Client: The target is a PDZ GRASP-type domain-containing protein from Stentor coeruleus: MGGSESRPGYRIMEILNNSPGDKESFQIFLDFIVSLNGTNLIESQLPFQELIKANENCPITLGVLNLLTSEIREVIITPSKWEGEGLLGINLRYEDSIEASQSIMHITSIRPNSPASNVGLVVGDYILGSKEAKIKSANDIQTIIYKNGEITLVIFNKESNKVFPVLLESVDGYIGIEVATGVFHRLSS

My starting design is a 64-residue minibinder: LARKVREAKERMRELFREGKLTGEAIERELEKIDPSVTVAYVELEYDPKTNELSVSIGPDIKGV

Folding the sequences together gives this model.
Amino acid sequence: MGGSESRPGYRIMEILNNSPGDKESFQIFLDFIVSLNGTNLIESQLPFQELIKANENCPITLGVLNLLTSEIREVIITPSKWEGEGLLGINLRYEDSIEASQSIMHITSIRPNSPASNVGLVVGDYILGSKEAKIKSANDIQTIIYKNGEITLVIFNKESNKVFPVLLESVDGYIGIEVATGVFHRLSS
Amino acid sequence: LARKVREAKERMRELFREGKLTGEAIERELEKIDPSVTVAYVELEYDPKTNELSVSIGPDIKGV
Repeated sequence: MGGSESRPGYRIMEILNNSPGDKESFQIFLDFIVSLNGTNLIESQLPFQELIKANENCPITLGVLNLLTSEIREVIITPSKWEGEGLLGINLRYEDSIEASQSIMHITSIRPNSPASNVGLVVGDYILGSKEAKIKSANDIQTIIYKNGEITLVIFNKESNKVFPVLLESVDGYIGIEVATGVFHRLSS
Repeated sequence: LARKVREAKERMRELFREGKLTGEAIERELEKIDPSVTVAYVELEYDPKTNELSVSIGPDIKGV
């Protein structure tokens, strides 16, 4: 088999408050929608929005891949009108889940009294990415810090089982973390 | 959507090898994917170890 990019999906980027999607246990950045009613979304000829619209008020089963567990679970949801935009209230990004998994970083050290320490990052936190830029490595973080002085990172804390954004502002390019990728992402759920 | 994204990445790699990958060529290839989809990012990185262009494309699907 040629090609290393063999598992695209619809990454959950945002869930709107009080939406049909907000009633489910989705984890932003970690969860990818990969199927609808047993049909692989990758080969669908219809836009995802049209598939959802066609099922308004009808229960559907979504196949959901989680990057940490590498397992697919089924989520039953009924697309329906609510006070906000869309029928699920979910914003997605089409991405390769293998690449996304390989880009997850694990914080291995935090310098005391550093910008990272001051915003509450701890060793063991995962850096899942950023909403504004693709993050593949520590170098990407430093590049953004160099250009902007700051970066918003999407963090997963295993103890709390929560995904949350953190604004990390540098002091003259200094942020105070060390990270690892790839080899250290052998996680138990 | 998967096939169109994969084809766009490969066309960009070919254009890069030919020295023809311009901003206009990138935009043209992105429009072939799906003109109704907003692309959140396109990132290009040359890997001298493999002598290959790494292409990442992130189309956004909002309001679902």

Where do they meet?

Consultant: All structures and binding effects here are computed, not measured. The binder's second strand and tail pair through their backbone with the target's L88 to Y94 stretch. Binder I61 rests against target Y10, Q49 and L92 to Y94, and the terminal V64 against F48, I52 and L88. The binder's first helix touches target I42 and Y94, while its first strand reaches R93, E95, K134 and K136.

Client: How does E43D alter recognition of the target?

Consultant: Predicted recognition improves, so this becomes the reference, the running best that later variants build on. In the first strand, the shorter acid keeps glutamate's salt bridge to target K136 and its contact with K134, while binder V64 loses touch with target L88. These contacts don't explain the gain.

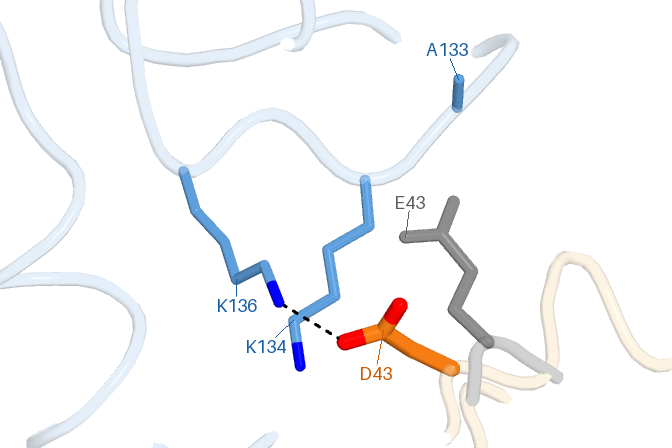
E43D near target A133, K134 and K136, with the old side chain gray, the new one orange and target residues blue. Dashes in these pictures mark polar contacts in a single prediction; some don't hold up in repeat predictions, and the text doesn't count them.

Client: Which way does affinity move with S56N/G58S?

Consultant: It is predicted to stay about level, so the reference stands. Both swaps are in the second strand. N56 gives up serine's hydrogen bonds to target E99 and K134. S58 packs against target R93 and hydrogen-bonds to the Y94 backbone, where glycine only grazes them. Losses and gains may cancel.

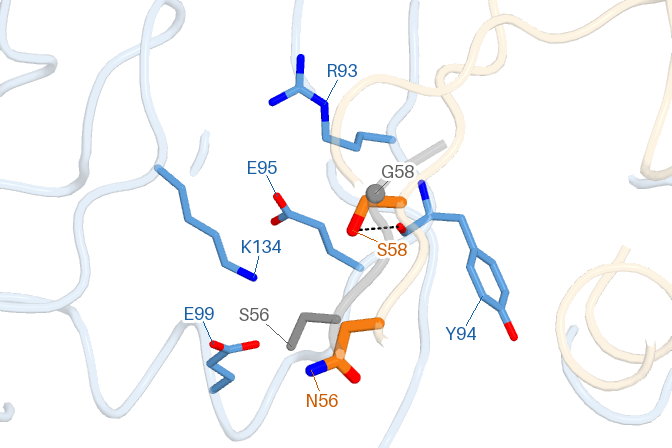
S56N/G58S with target R93, Y94, E95, E99 and K134.

Client: Does S36D tend to improve or spoil binding?

Consultant: Neither, in the predictions, and it isn't kept. Neither residue at this loop position makes lasting contact with the target.

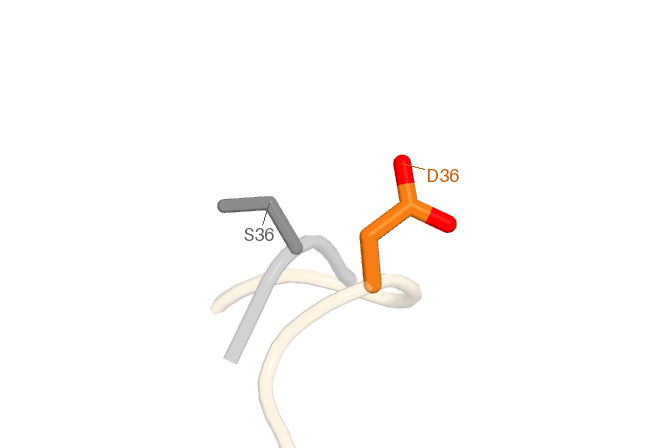
S36D, with no target residue near enough to draw.

Client: Following E52D, how does the binder compare with the reference?

Consultant: It is expected to bind comparably, so E52 stays. This second-strand acid has no steady partner on the target at either length.

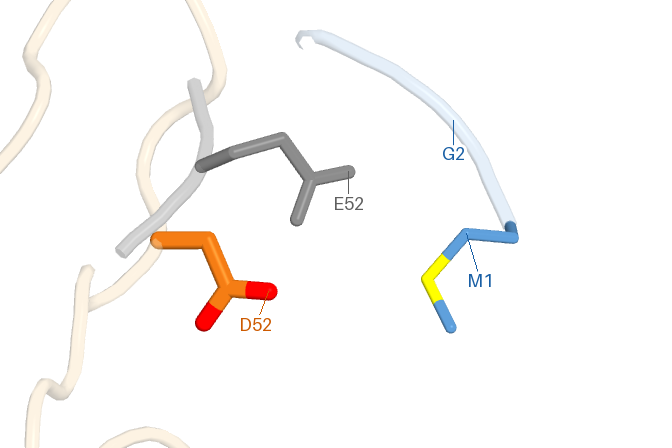
E52D with target M1 and G2.

Client: What does I61H do to recognition?

Consultant: Predicted recognition worsens sharply, and the swap is dropped. Isoleucine sits among target Y10, Q49, L92, R93 and Y94, its backbone bonded to L92. With histidine, the binder cannot be placed reliably. A flat, polar ring may fit poorly where a branched hydrocarbon lies.

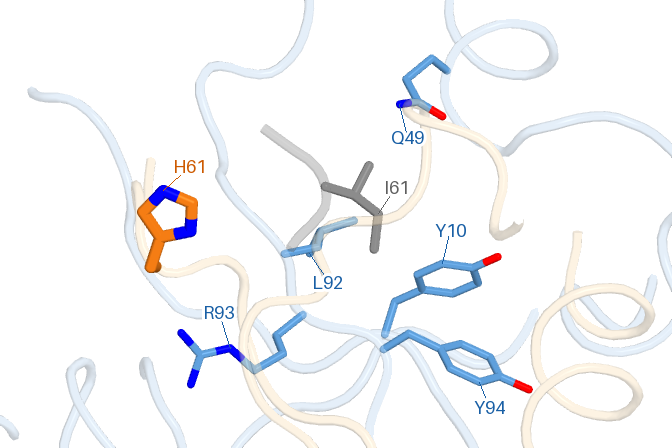
I61H laid onto the reference's pose, with target Y10, Q49, L92, R93 and Y94.

Client: Where does affinity go with E52K?

Consultant: Computed affinity barely moves, and the reference is unchanged. Lysine finds no stable contact either, so the target seems indifferent to the charge here.

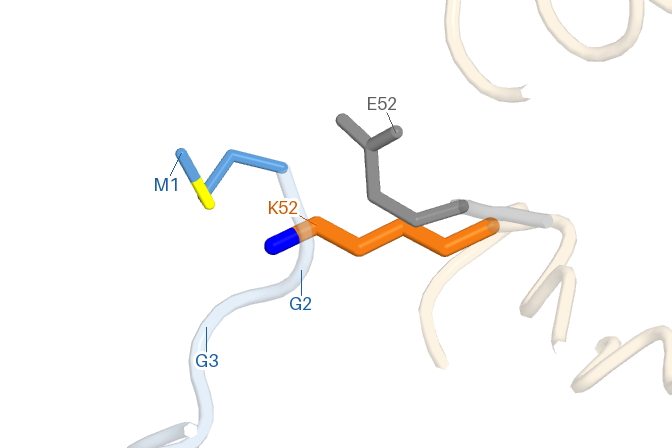
E52K with target M1, G2 and G3.

Client: Does Y41N help or harm binding?

Consultant: It seems to do neither in the model, so tyrosine stays. In the first strand, Y41 hydrogen-bonds to target E95 and lies against E95 and K134. Asparagine instead bonds to and packs against target R93, which may compensate, although binder I61 loses contact with target R93 and Y94.

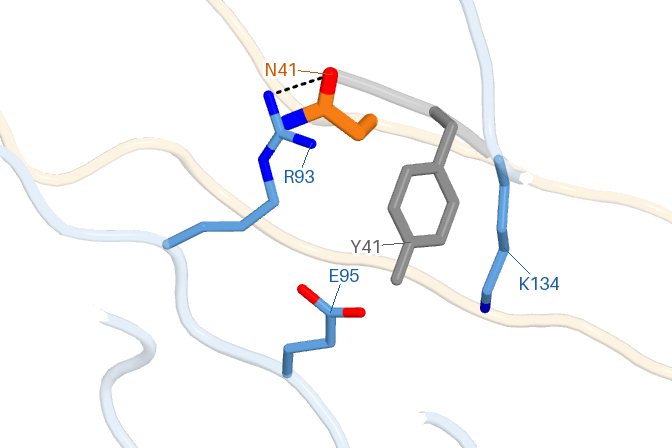
Y41N with target R93, E95 and K134.

Client: How does S56I/D60Q compare with the reference?

Consultant: It is predicted to bind far worse and is discarded. Isoleucine cannot make serine's hydrogen bonds to target E99 and K134, and neutral glutamine cannot make aspartate's salt bridge to target R93. No trustworthy arrangement of the complex emerges. The earlier variant with N56 tolerates losing those hydrogen bonds, which casts suspicion on D60Q, but neither swap is tested alone.

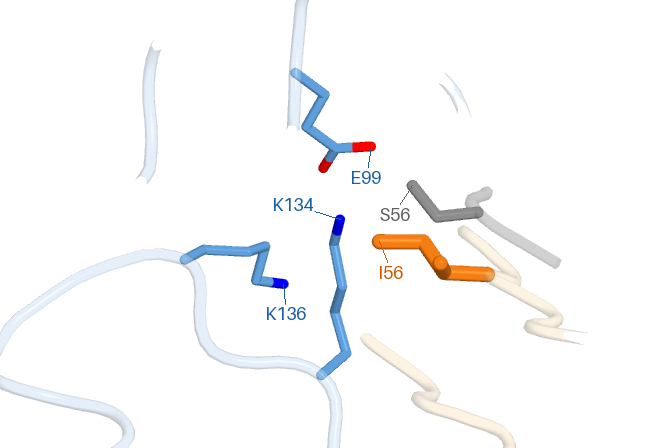
S56I with target E99, K134 and K136.

Client: How does I61Y change recognition?

Consultant: Modelled recognition is much worse, so isoleucine stays. Again the binder has no dependable placement. With both histidine and tyrosine faring badly, I infer that the space beside target Y10 and Q49 suits a compact aliphatic group better than a ring.

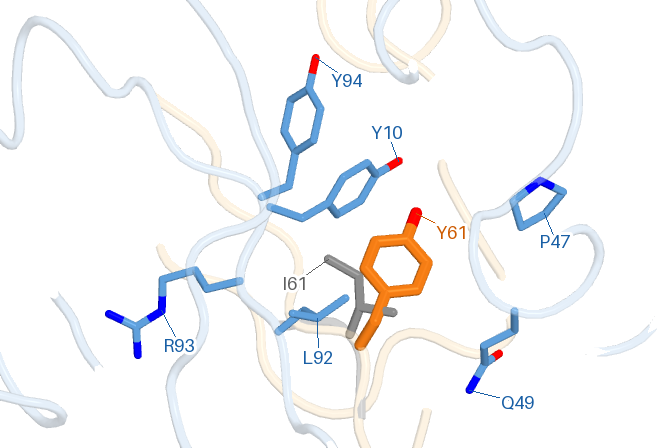
I61Y with target Y10, P47, Q49, L92, R93 and Y94.

Client: In which direction does P59V move affinity?

Consultant: Strongly upward in the prediction, making this the new reference. Valine keeps the backbone hydrogen bond to target Y94 but loses proline's packing against it. Elsewhere, binder D43 gains a salt bridge to target K134 and binder V64 gains contact with target L92. Binder S56 loses its bond to target K134, and binder I61 its packing on target L92 and R93. That mixed exchange hardly explains so large a gain. Proline constrains the backbone and lacks an amide hydrogen, so replacing it may let the second strand settle better.

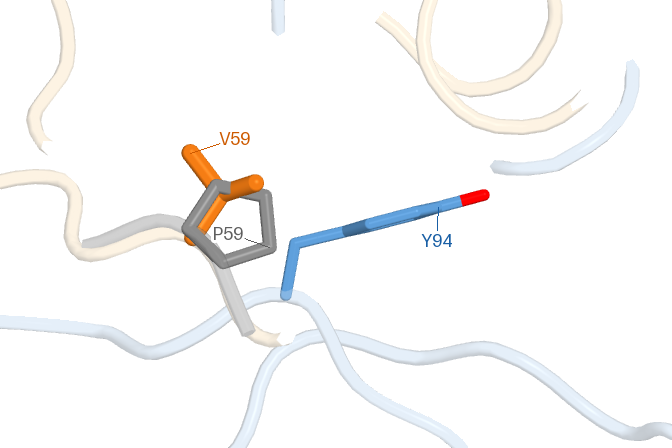
P59V beside target Y94.

Client: Is Y41Q likely to improve binding or spoil it?

Consultant: It is predicted to spoil it badly, and isn't kept. Glutamine trades tyrosine's contacts with target E95 and K134 for a hydrogen bond to R93. The tolerated asparagine makes a similar trade but also packs against R93. That difference may matter, though the two swaps are made on different references.

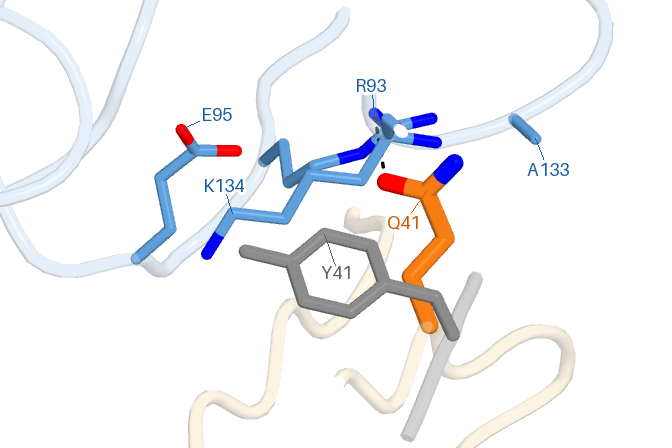
Y41Q with target R93, E95, A133 and K134.

Client: After A2P/M12I, how does the binder measure up?

Consultant: It is expected to bind better than the reference and replaces it. Both swaps are in the first helix. Alanine only brushes target I42 and Y94, whereas proline, often comfortable at the start of a helix, packs against both. Position 12 has no steady target contact either way. P2 is the likelier contributor, but the pair isn't separated.

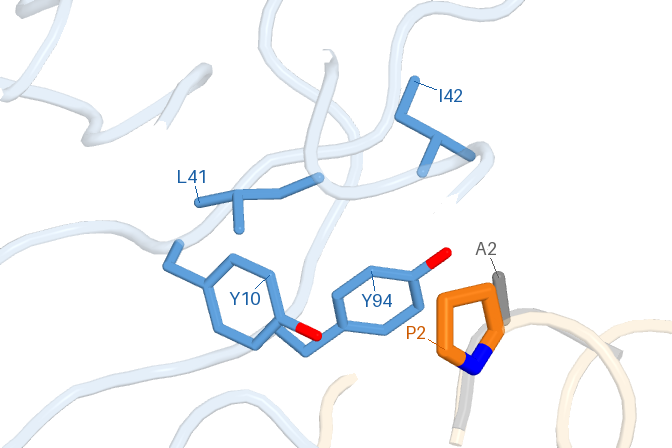
A2P with target Y10, L41, I42 and Y94.

Client: What effect does V59L have on recognition?

Consultant: Predicted recognition is essentially unchanged, so valine stays. Leucine keeps the backbone bond to target Y94 and adds packing against it, to no clear benefit. This fits the idea that backbone behavior matters more here than side-chain contact.

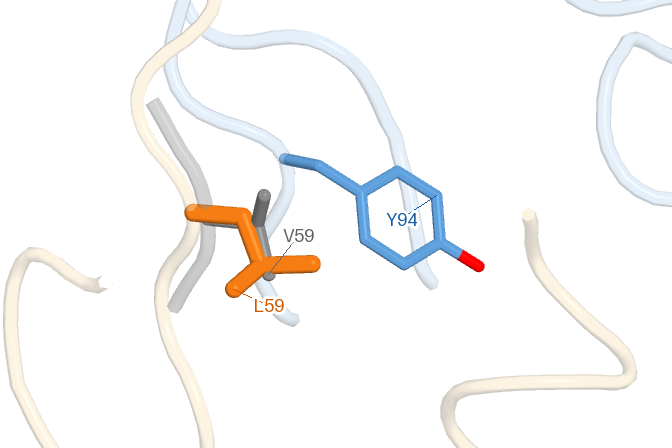
V59L beside target Y94.

Client: Which way does P2E take affinity?

Consultant: Downward in the model, so proline is retained. Glutamate still touches target Y94 but loses I42. A flexible, charged side chain probably suits that hydrophobic patch less well.

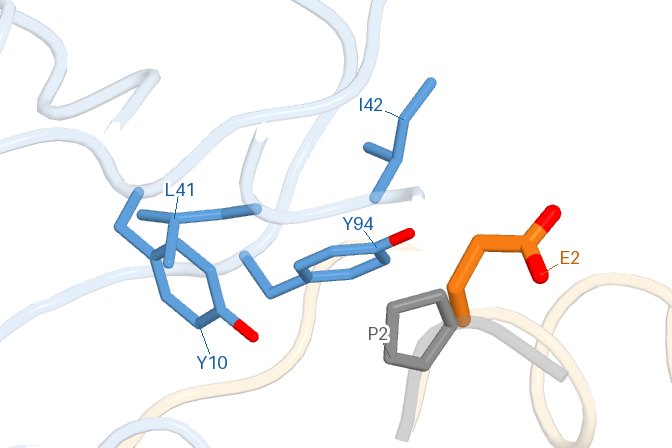
P2E with target Y10, L41, I42 and Y94.

Client: Does R17K strengthen or weaken binding?

Consultant: Apparently neither, as computed, and it isn't carried forward. This first-helix position keeps its positive charge and engages the target in neither form.

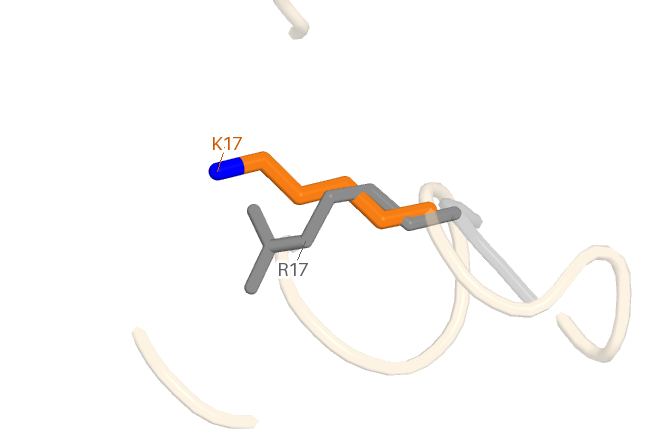
R17K, with no target residue close enough to show.

Client: Which design comes out best overall?

Consultant: The one carrying A2P/M12I/E43D/P59V, which has a confidently modelled interface and is predicted to bind far better than the start: LPRKVREAKERIRELFREGKLTGEAIERELEKIDPSVTVAYVDLEYDPKTNELSVSIGVDIKGV

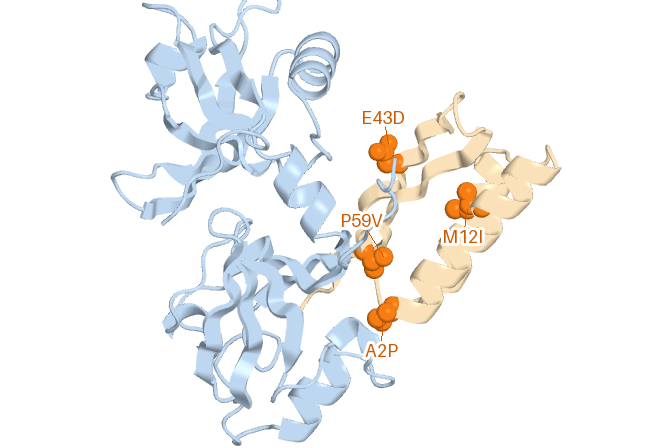
The whole final complex, with the target pale blue, the binder pale orange and side chains that differ from the start as orange spheres.

Client: So what does this target want from a binder?

Consultant: The predictions favor a strand and tail that pair with target L88 to Y94, with valine or leucine rather than proline at binder position 59 and isoleucine at 61. The terminal V64, never varied, supplies hydrophobic contact with target F48 and L92. They also favor acids facing the target's basic residues: D43 by K134 and K136, and probably D60 by R93. Binder Y41 suits target E95 and K134, and binder P2 suits the patch formed by target I42 and Y94.

They argue against histidine or tyrosine at binder position 61, glutamine at 41, glutamate at 2 and the S56I/D60Q pair. The swaps tried at binder positions 17, 36 and 52 make little predicted difference.